Substitutions in a nanobody designed against glutaredoxin

The target is a glutaredoxin from Pseudomonadota.

Target sequence: MQHVKMYSTAICPYCLMAERLLSAKGVTTIEKRRVDLDPTLREEMITATGRRTVPQIFIGDVHVGGFDDLHQLERQGALETLLEDPSPEASAASVGRGPFNP

Starting nanobody, numbered sequentially along the chain: EVQLLESGGGEVQPGGSLRLSCAASGSIISDYDMSWYRQAPGKQREWVSTITTSGLISYAESVKGRFTISRDNAKNTLYLQMSSLRAEDTAVYYCARHDIPGGFGDLDDLYWGQGTLVTVKP

The predicted pose of the binder on its target:
């Protein structure tokens, strides 16, 4: 199961809906970055995504987007694949090293 | 011009029921996620319920099981059916349109109605 990170606030209905959808797909732990508690996290979110709204959801290294983006992946049947597909780069961490240097 | 006009508020005894309506004009509410919020005297405005364009529904924990959000697309009207009302439900209830699909910045990013007062006598 890939790591899930979500920028969120306490009063955001979409954050709750995203959590429920991810839980229904077997996600038991979400790293919540509370932009309502720490203004530097809101700036971090804007810098990382170009968006100022929550939620902003990352699955592994992939920026999924907000709730509508997550729900679209789920409706298209792609969400389970993204959640269970460890980054090929992570699982093959030694791949990409060149051949023996002559 | 977009307008959201809430109605259906009033006085009710504990355990009673009310249905709030939010009639929209200048906008087709089926194209937007729609919410109810409420604000009790001296308190911050709080989220109550949301219905999305795809029909997903969510409630604040304090109202789950007692309130039902719905909309009638033919009438361009959002509803909140409230039952088992308690004194703590006393508030001005606001209809809100989400202008950003699936996204929430802060309360200033919503398009607000004028509110309707619900008073539950203790």
């Amino acid at each position: 199961m890939q790591h899930v990170k979500m920028y969120s606030t306490a009063i955001c209905p979409y954050c709750l809906m995203a959590e429920r959808l991810l839980s229904a797909k077997g996600v038991t732990t979400i790293e919540k970055r509370r932009v309502d508690l720490d203004p530097t996290l809101r700036e971090e979110m804007i810098t990382a995504t170009g968006r100022r709204t929550v939620p902003q959801i990352f699955i592994g290294d992939v920026h999924v987007g907000g709730f509508d983006d997550l729900h679209q992946l789920e409706r298209q049947g792609a969400l389970e694949t993204l959640l269970e597909d460890p980054s090929p780069e992570a699982s093959a961490a030694s791949v990409g090293r060149g051949p023996f240097n002559p | 011009e977009v307008q959201l006009l809430e109605s259906g508020g009033g006085e009710v005894q504990p355990g009673g029921s009310l249905r709030l309506s939010c009639a929209a004009s200048g906008s087709i509410i089926s194209d937007y996620d729609m919410s109810w919020y409420r604000q009790a005297p001296g308190k911050q405005r709080e989220w109550v319920s949301t219905i999305t364009t795809s029909g997903l529904i969510s409630y604040a924990e304090s109202v789950k099981g007692r309130f039902t959000i719905s909309r009638d697309n033919a009438k361009n009207t959002l509803y909140l059916q409230m039952s088992s009302l308690r004194a703590e439900d006393t508030a001005v209830y606001y209809c809100a349109r989400h202008d950003i699909p699936g996204g929430f910045g802060d309360l200033d990013d919503l398009y607000w109605g004028q509110g309707t007062l619900v008073t539950v006598k203790p």

All structures and binding effects described here are predicted by computation, not measured.

The first mutant carries T52F in CDR2 and F104W in CDR3. Following these substitutions, the target is predicted to be bound worse than by the parent, meaning the best design so far. In the parent, binder Thr52 rests against target Met17, while binder Phe104 contacts target Ile11 and Cys12 and pairs its backbone with that of Val54. The mutant has no reliable pose, so crowding by either larger ring is only a possibility. Neither substitution is kept.

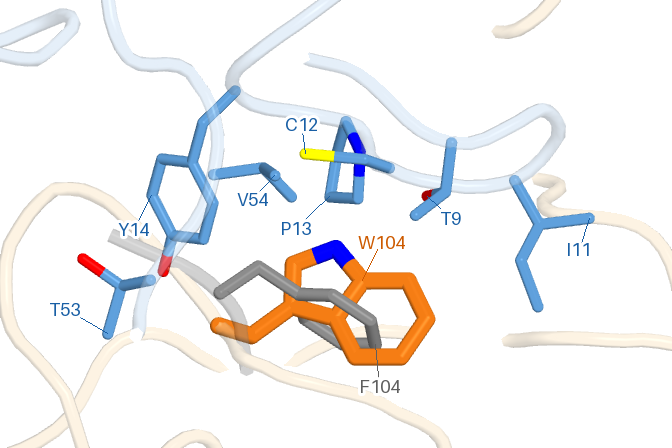
F104W near target Ile11, Cys12 and Val54, with the old side chain in gray, the new one in orange and target residues in blue. These views use one predicted model apiece and draw its polar contacts as dashes; a bond that most other predictions lack is treated as absent in the text.

Provided I100L, F104Y and G105L are present, the binder's hold is expected to stay about the same. Binder Leu100 still touches target Thr53, but the rest of CDR3 rearranges. Binder Tyr104 moves to hydrogen bond with target Asp69 and the Gly66 backbone, while binder Leu105 meets target Cys12 and Tyr14 and takes over the backbone bond to Val54. The new arrangement seems to compensate for the old one without surpassing it, and the parent stays.

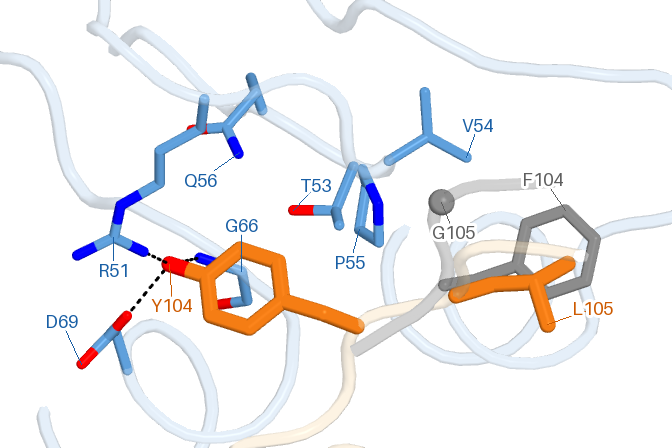
F104Y and G105L near target Thr53, Val54, Gly66 and Asp69, with the old binder laid onto the new pose.

If the binder is edited by S58R and I100V, it is predicted to bind less strongly. Binder Ser58 contacts target Met17 and hydrogen bonds to Arg20, and binder Ile100 lies against target Thr53. The mutant cannot be placed with confidence, although an arginine beside target Arg20 would plausibly be repelled. Both substitutions are dropped.

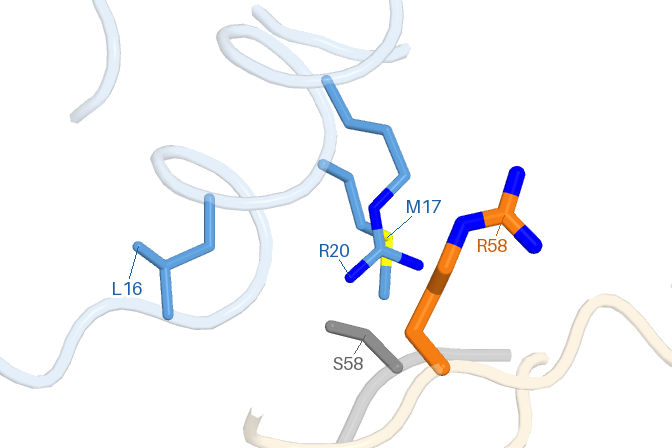
S58R beside target Leu16, Met17 and Arg20.

Assuming the binder acquires I28T, D31S, S58A and G105D, the modelled complex is about as stable as before. The two CDR1 positions make no steady target contact in either form. Binder Ala58 keeps target Met17 but lacks the hydroxyl that bonded to Arg20. Binder Asp105 forms salt bridges with target Arg42 and Arg52, while binder Asp109 loses its bridge to the latter. Gains and losses may cancel, and the parent is unchanged.

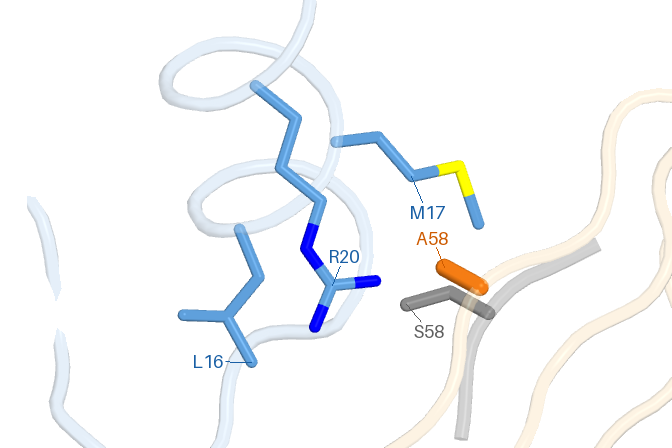
S58A beside target Leu16, Met17 and Arg20.

Following S54K, P101Y and G105Y, the target is expected to be bound about as well as by the parent. Binder Tyr105 lies against target Arg42 and Arg52, which glycine only grazed, whereas binder Tyr101 remains peripheral. Perhaps offsetting the added contact, binder Lys54 brings a positive charge near target Arg75, and binder Ile100 leaves target Thr53. The mutant is set aside.

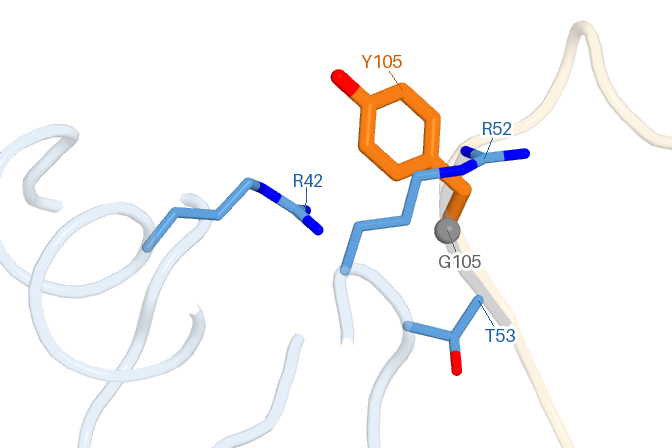
G105Y with target Arg42, Arg52 and Thr53.

With I100L, G105L and L107P present, the computed hold on the target is essentially unchanged. Binder Pro107 preserves the contact with target Ile11, and binder Leu105 gains one with target Arg52. However, binder Leu100 only brushes target Thr53, and binder Asp109 loses its salt bridge. This apparently even trade is not carried forward.

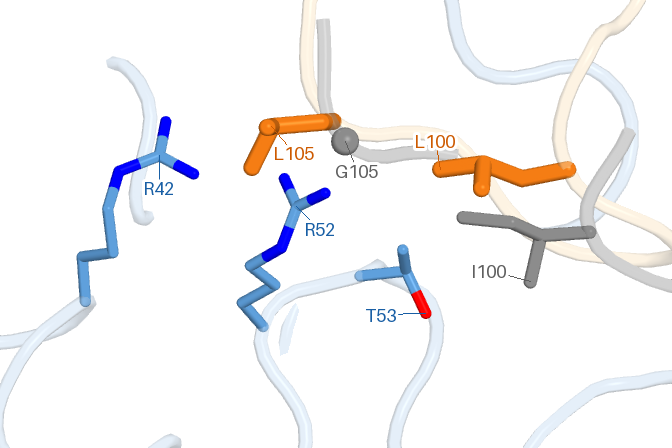
G105L and I100L with target Arg42, Arg52 and Thr53.

If the binder receives P101Y, G103F, F104R and G105E, it is predicted to bind less strongly. No dependable pose emerges. Of the four original residues, only Phe104 makes substantial contact, and a charged arginine may suit its nonpolar site at target Ile11, Cys12 and Val54 poorly. The other substitutions could also contribute, and none is retained.

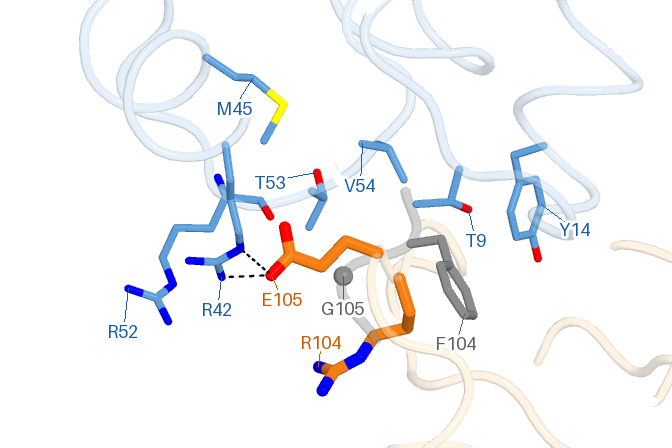
F104R and G105E near target Tyr14, Arg42, Arg52 and Val54.

Assuming the binder acquires T50E, I100L and F104V, the complex is predicted to be far less stable. Its geometry is unresolved. Binder Thr50 normally touches target Met17, so glutamate may bury a charge against a hydrophobic side chain, and valine may be too short to replace binder Phe104. I100L, already tolerated twice, is a less likely cause. The parent stays.

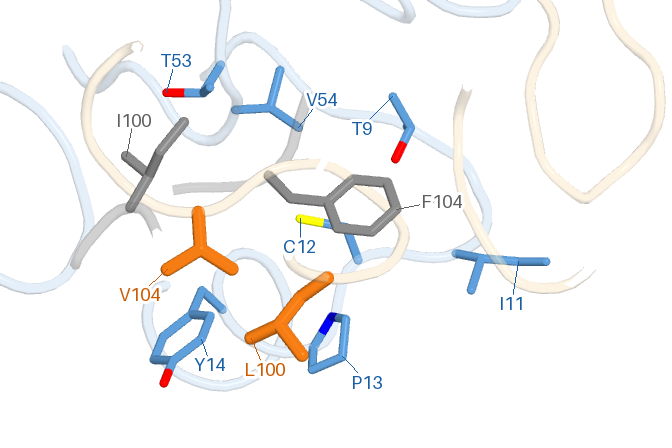
F104V and I100L near target Ile11, Cys12, Thr53 and Val54.

Following S58P and G103L, predicted binding is about as good as the parent's. Binder Pro58 retains target Met17 and gives up the hydrogen bond to target Arg20, which instead forms a salt bridge with binder Glu61. Binder Leu103 reaches target Thr53 as binder Ile100 loses it. Contacts are thus exchanged between residues, and neither substitution is adopted.

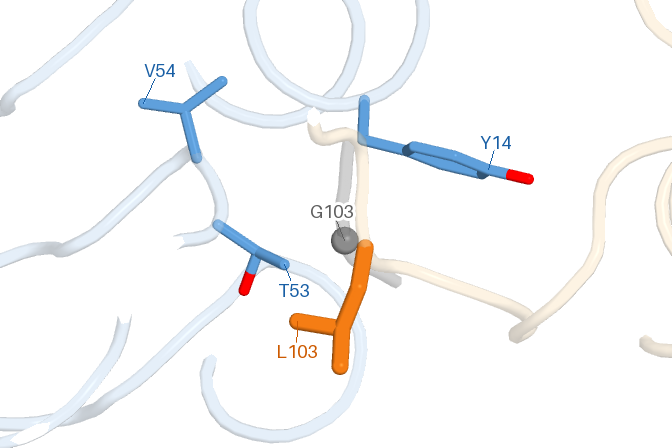
G103L with target Tyr14, Thr53 and Val54.

Provided L56M, H98L, G102P and D109W are present, the binder's hold is expected to loosen greatly. In the parent, these four positions engage target Phe67, Tyr14, Asp68 and Arg52, respectively. Leucine cannot make histidine's side-chain hydrogen bond, proline restricts the backbone and removes its amide hydrogen, and tryptophan cannot form a salt bridge. Without a credible pose these possible costs cannot be separated, and the mutant is discarded.

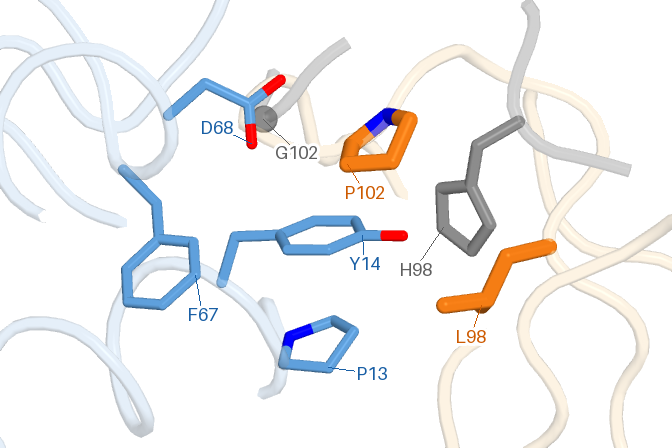
G102P and H98L near target Pro13, Tyr14, Phe67 and Asp68.

If the binder is edited by L56Q, F104G and L107I, it is predicted to bind less strongly. Binder Leu56 contacts target Phe67, and binder Phe104 and Leu107 both contact target Ile11. The mutant's placement is uncertain, but making the first position polar and removing the ring from the second probably costs hydrophobic packing. The parent is retained.

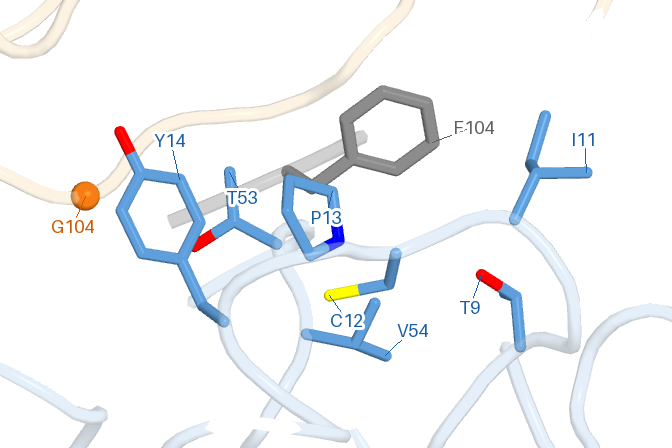
F104G near target Ile11, Cys12 and Val54, with the mutant laid onto the parent's pose.

Assuming the binder acquires S58F and G102A, the computed complex is less stable. It has no well-defined pose. Phenylalanine may be too large for the place of binder Ser58 beside target Met17 and Arg20. Binder Gly102 bonds to target Asp68 through its backbone, an approach that even a methyl group might disturb. Neither substitution is kept.

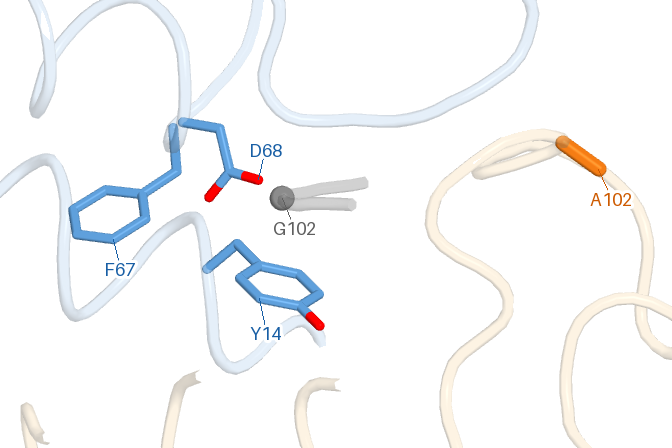
G102A near target Tyr14, Phe67 and Asp68, with the mutant laid onto the parent's pose.

Following I57T and F104W, the target is predicted to be bound worse than by the parent. Again no trustworthy pose is found. Binder Ile57 only grazes target Arg20, and both mutants containing Trp104 fare worse. This suggests, without isolating the effect, that the indole fits poorly beside target Ile11, Cys12 and Val54. The starting design remains the parent.

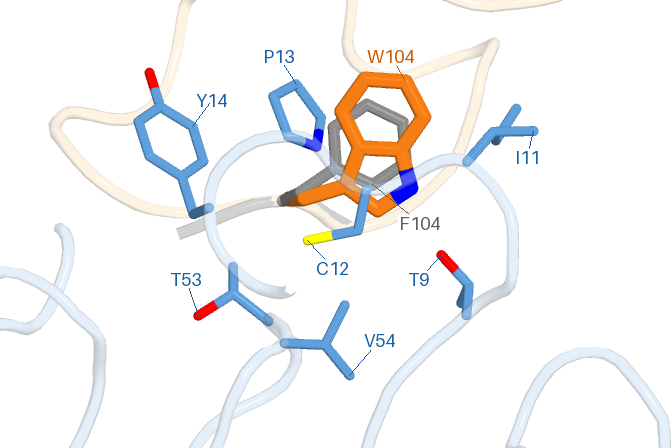
F104W near target Ile11, Cys12, Tyr14 and Val54.

Provided F104M, G105D and D106G are present, the binder's hold is predicted to tighten. Binder Met104, hydrophobic and flexible, keeps the contacts with target Ile11 and Cys12 and the backbone bond to Val54. Binder Asp105 forms salt bridges with target Arg42 and Arg52 and adds a backbone hydrogen bond to the former, while binder position 106 has no steady contact before or after. The hydrogen bond of binder His98 to target Tyr14 and the salt bridge of binder Asp109 are lost. Since G105D appeared earlier without a net gain, the benefit may depend on the combination. This mutant becomes the parent.

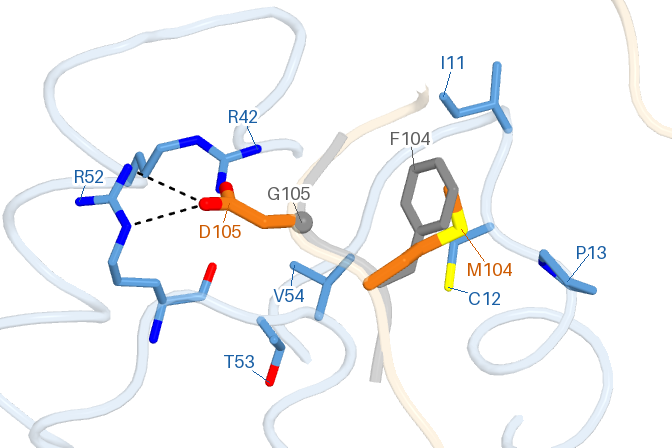
F104M and G105D with target Ile11, Cys12, Arg42, Arg52 and Val54.

If this parent is edited by Y59K, H98Q and P101M, it is expected to bind less strongly. Binder Lys59 loses the backbone hydrogen bond to target Arg20, and binder Gln98 scarcely reaches target Pro13 and Tyr14, against which histidine rested. Binder Met101 stays marginal, while binder Tyr37 and Met104 both lose target Ile11, the methionine shifting toward target Pro13. Rings at binder positions 59 and 98 may therefore help seat the nanobody. The substitutions are dropped.

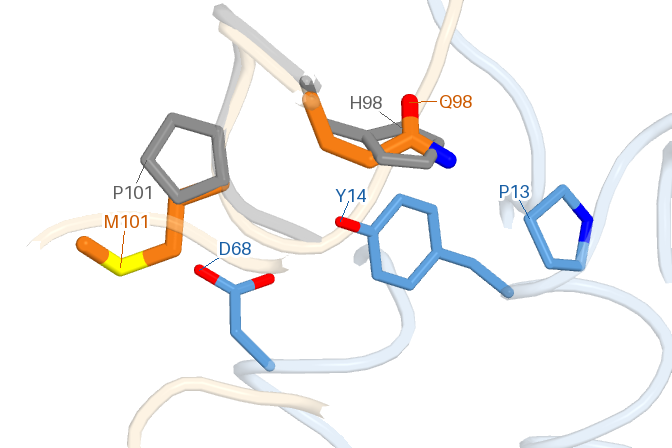
H98Q and P101M with target Pro13, Tyr14 and Asp68.

Assuming the binder acquires I100R and G103V, the modelled complex is more stable. Binder Val103 settles against target Thr53 and Val54, which glycine hardly touched, whereas binder Arg100 makes less contact with target Thr53 than isoleucine did. The compact nonpolar valine is the more evident explanation, though it is not tested alone. Both substitutions pass into the new parent.

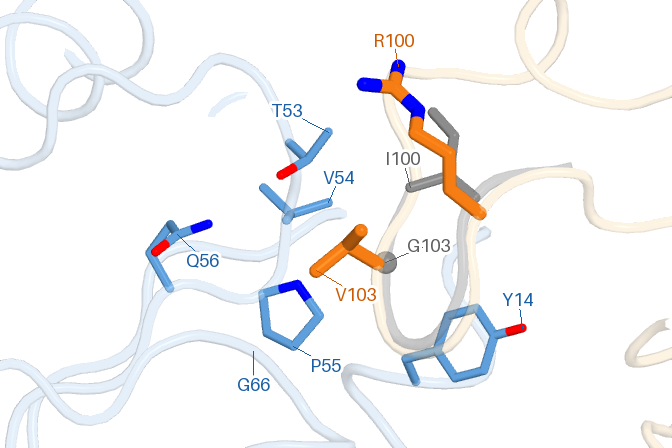
G103V and I100R near target Tyr14, Thr53, Val54 and Pro55.

Following P101K, G102L, V103Y and L107D, predicted binding is far worse than the parent's. The mutant cannot be reliably positioned. Bulky residues may disrupt the backbone pairing of binder Gly102 with target Phe67 and overfill the site of binder Val103. Aspartate also puts a charge where binder Leu107 met the nonpolar target Ile11. None of the four is kept.

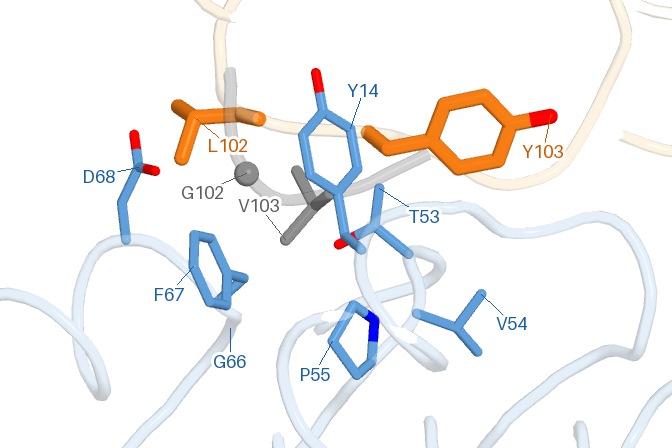
V103Y and G102L near target Thr53, Val54, Phe67 and Asp68, with the mutant laid onto the parent's pose.

With D31N, S58A and P101S present, the binder's hold is expected to loosen greatly. Binder Asn31 makes no steady contact, and binder Ser101 only skims target Asp68. Binder Ala58 keeps target Met17, but target Arg20 loses both its hydrogen bond to this position and its salt bridge to binder Glu61. The bonds from binder Tyr37 and Gly102 to the backbones of target Ile11 and Phe67 also disappear. The local changes do not readily explain such widespread losses. The parent stays.

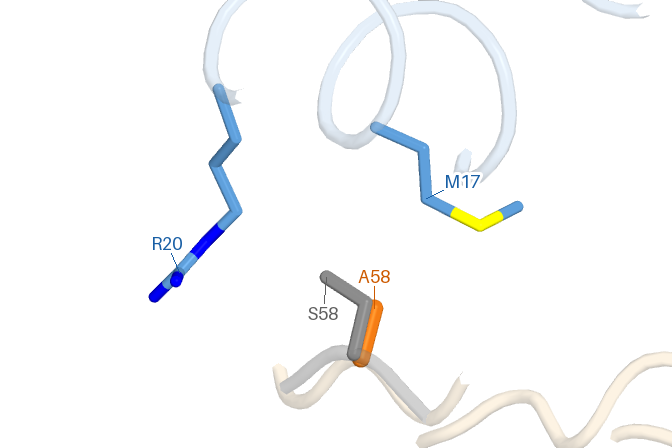
S58A beside target Met17 and Arg20.

If the binder is edited by S58A, Y59W, D99L and P101S, it is predicted to bind more strongly. Target Arg20 again loses its bonds to binder positions 58 and 61, but binder Trp59 now lies against it while preserving the backbone hydrogen bond. A broad indole suits an arginine side chain and may offset those losses. Binder Ser101 hydrogen bonds to target Asp68, and target Tyr14 gains contacts with binder Met104 and the backbone of binder Arg100. Binder position 99 still has no steady target contact. Because S58A and P101S also occur in the preceding mutant, their value appears to depend on the accompanying substitutions. All four are kept.

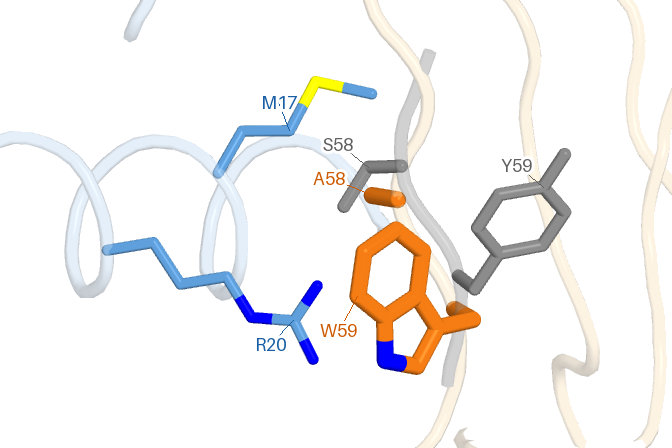
S58A and Y59W beside target Met17 and Arg20.

This last mutant is the best design overall and is predicted to bind far better than the starting nanobody. It carries S58A, Y59W, D99L, I100R, P101S, G103V, F104M, G105D and D106G.

Final sequence: EVQLLESGGGEVQPGGSLRLSCAASGSIISDYDMSWYRQAPGKQREWVSTITTSGLIAWAESVKGRFTISRDNAKNTLYLQMSSLRAEDTAVYYCARHLRSGVMDGLDDLYWGQGTLVTVKP

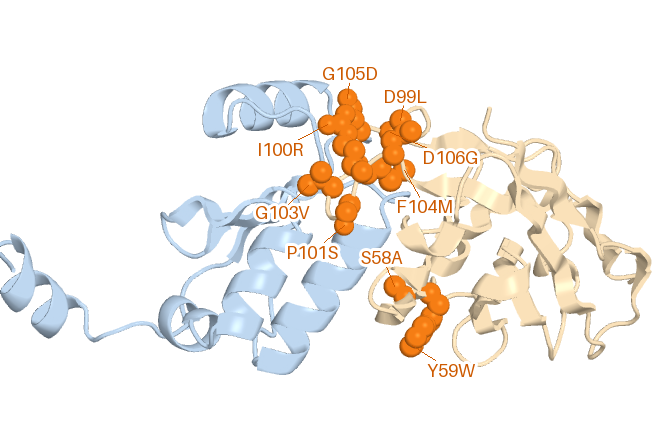
The whole final complex, with the target in pale blue, the binder in pale orange and side chains that differ from the start as orange spheres.

Against this target, the predictions favor a CDR3 that combines backbone hydrogen bonds with moderately sized nonpolar side chains. Binder Gly102 and Met104 pair with the backbones of target Phe67 and Val54, and binder Val103, Met104 and Leu107 cover target Thr53, Val54, Cys12 and Ile11. Polar partners flank this core, with binder Asp105 at target Arg42 and binder Ser101 at target Asp68. Target Tyr14 is met by hydrogen-bonding side chains at binder Asp33 and His98. Elsewhere, the favored binder keeps Tyr37 and Trp47 at target Ile11, Leu56 at target Phe67, small residues at positions 50, 52 and 58 around target Met17, and an aromatic residue at 59 beside target Arg20.

The predictions disfavor binders that replace Gly102 or His98, put arginine or phenylalanine at 58, add negative charge at 50 or 107, or carry tryptophan, arginine, valine or glycine at 104. Each of these preferences is inferred from substitutions made in combination.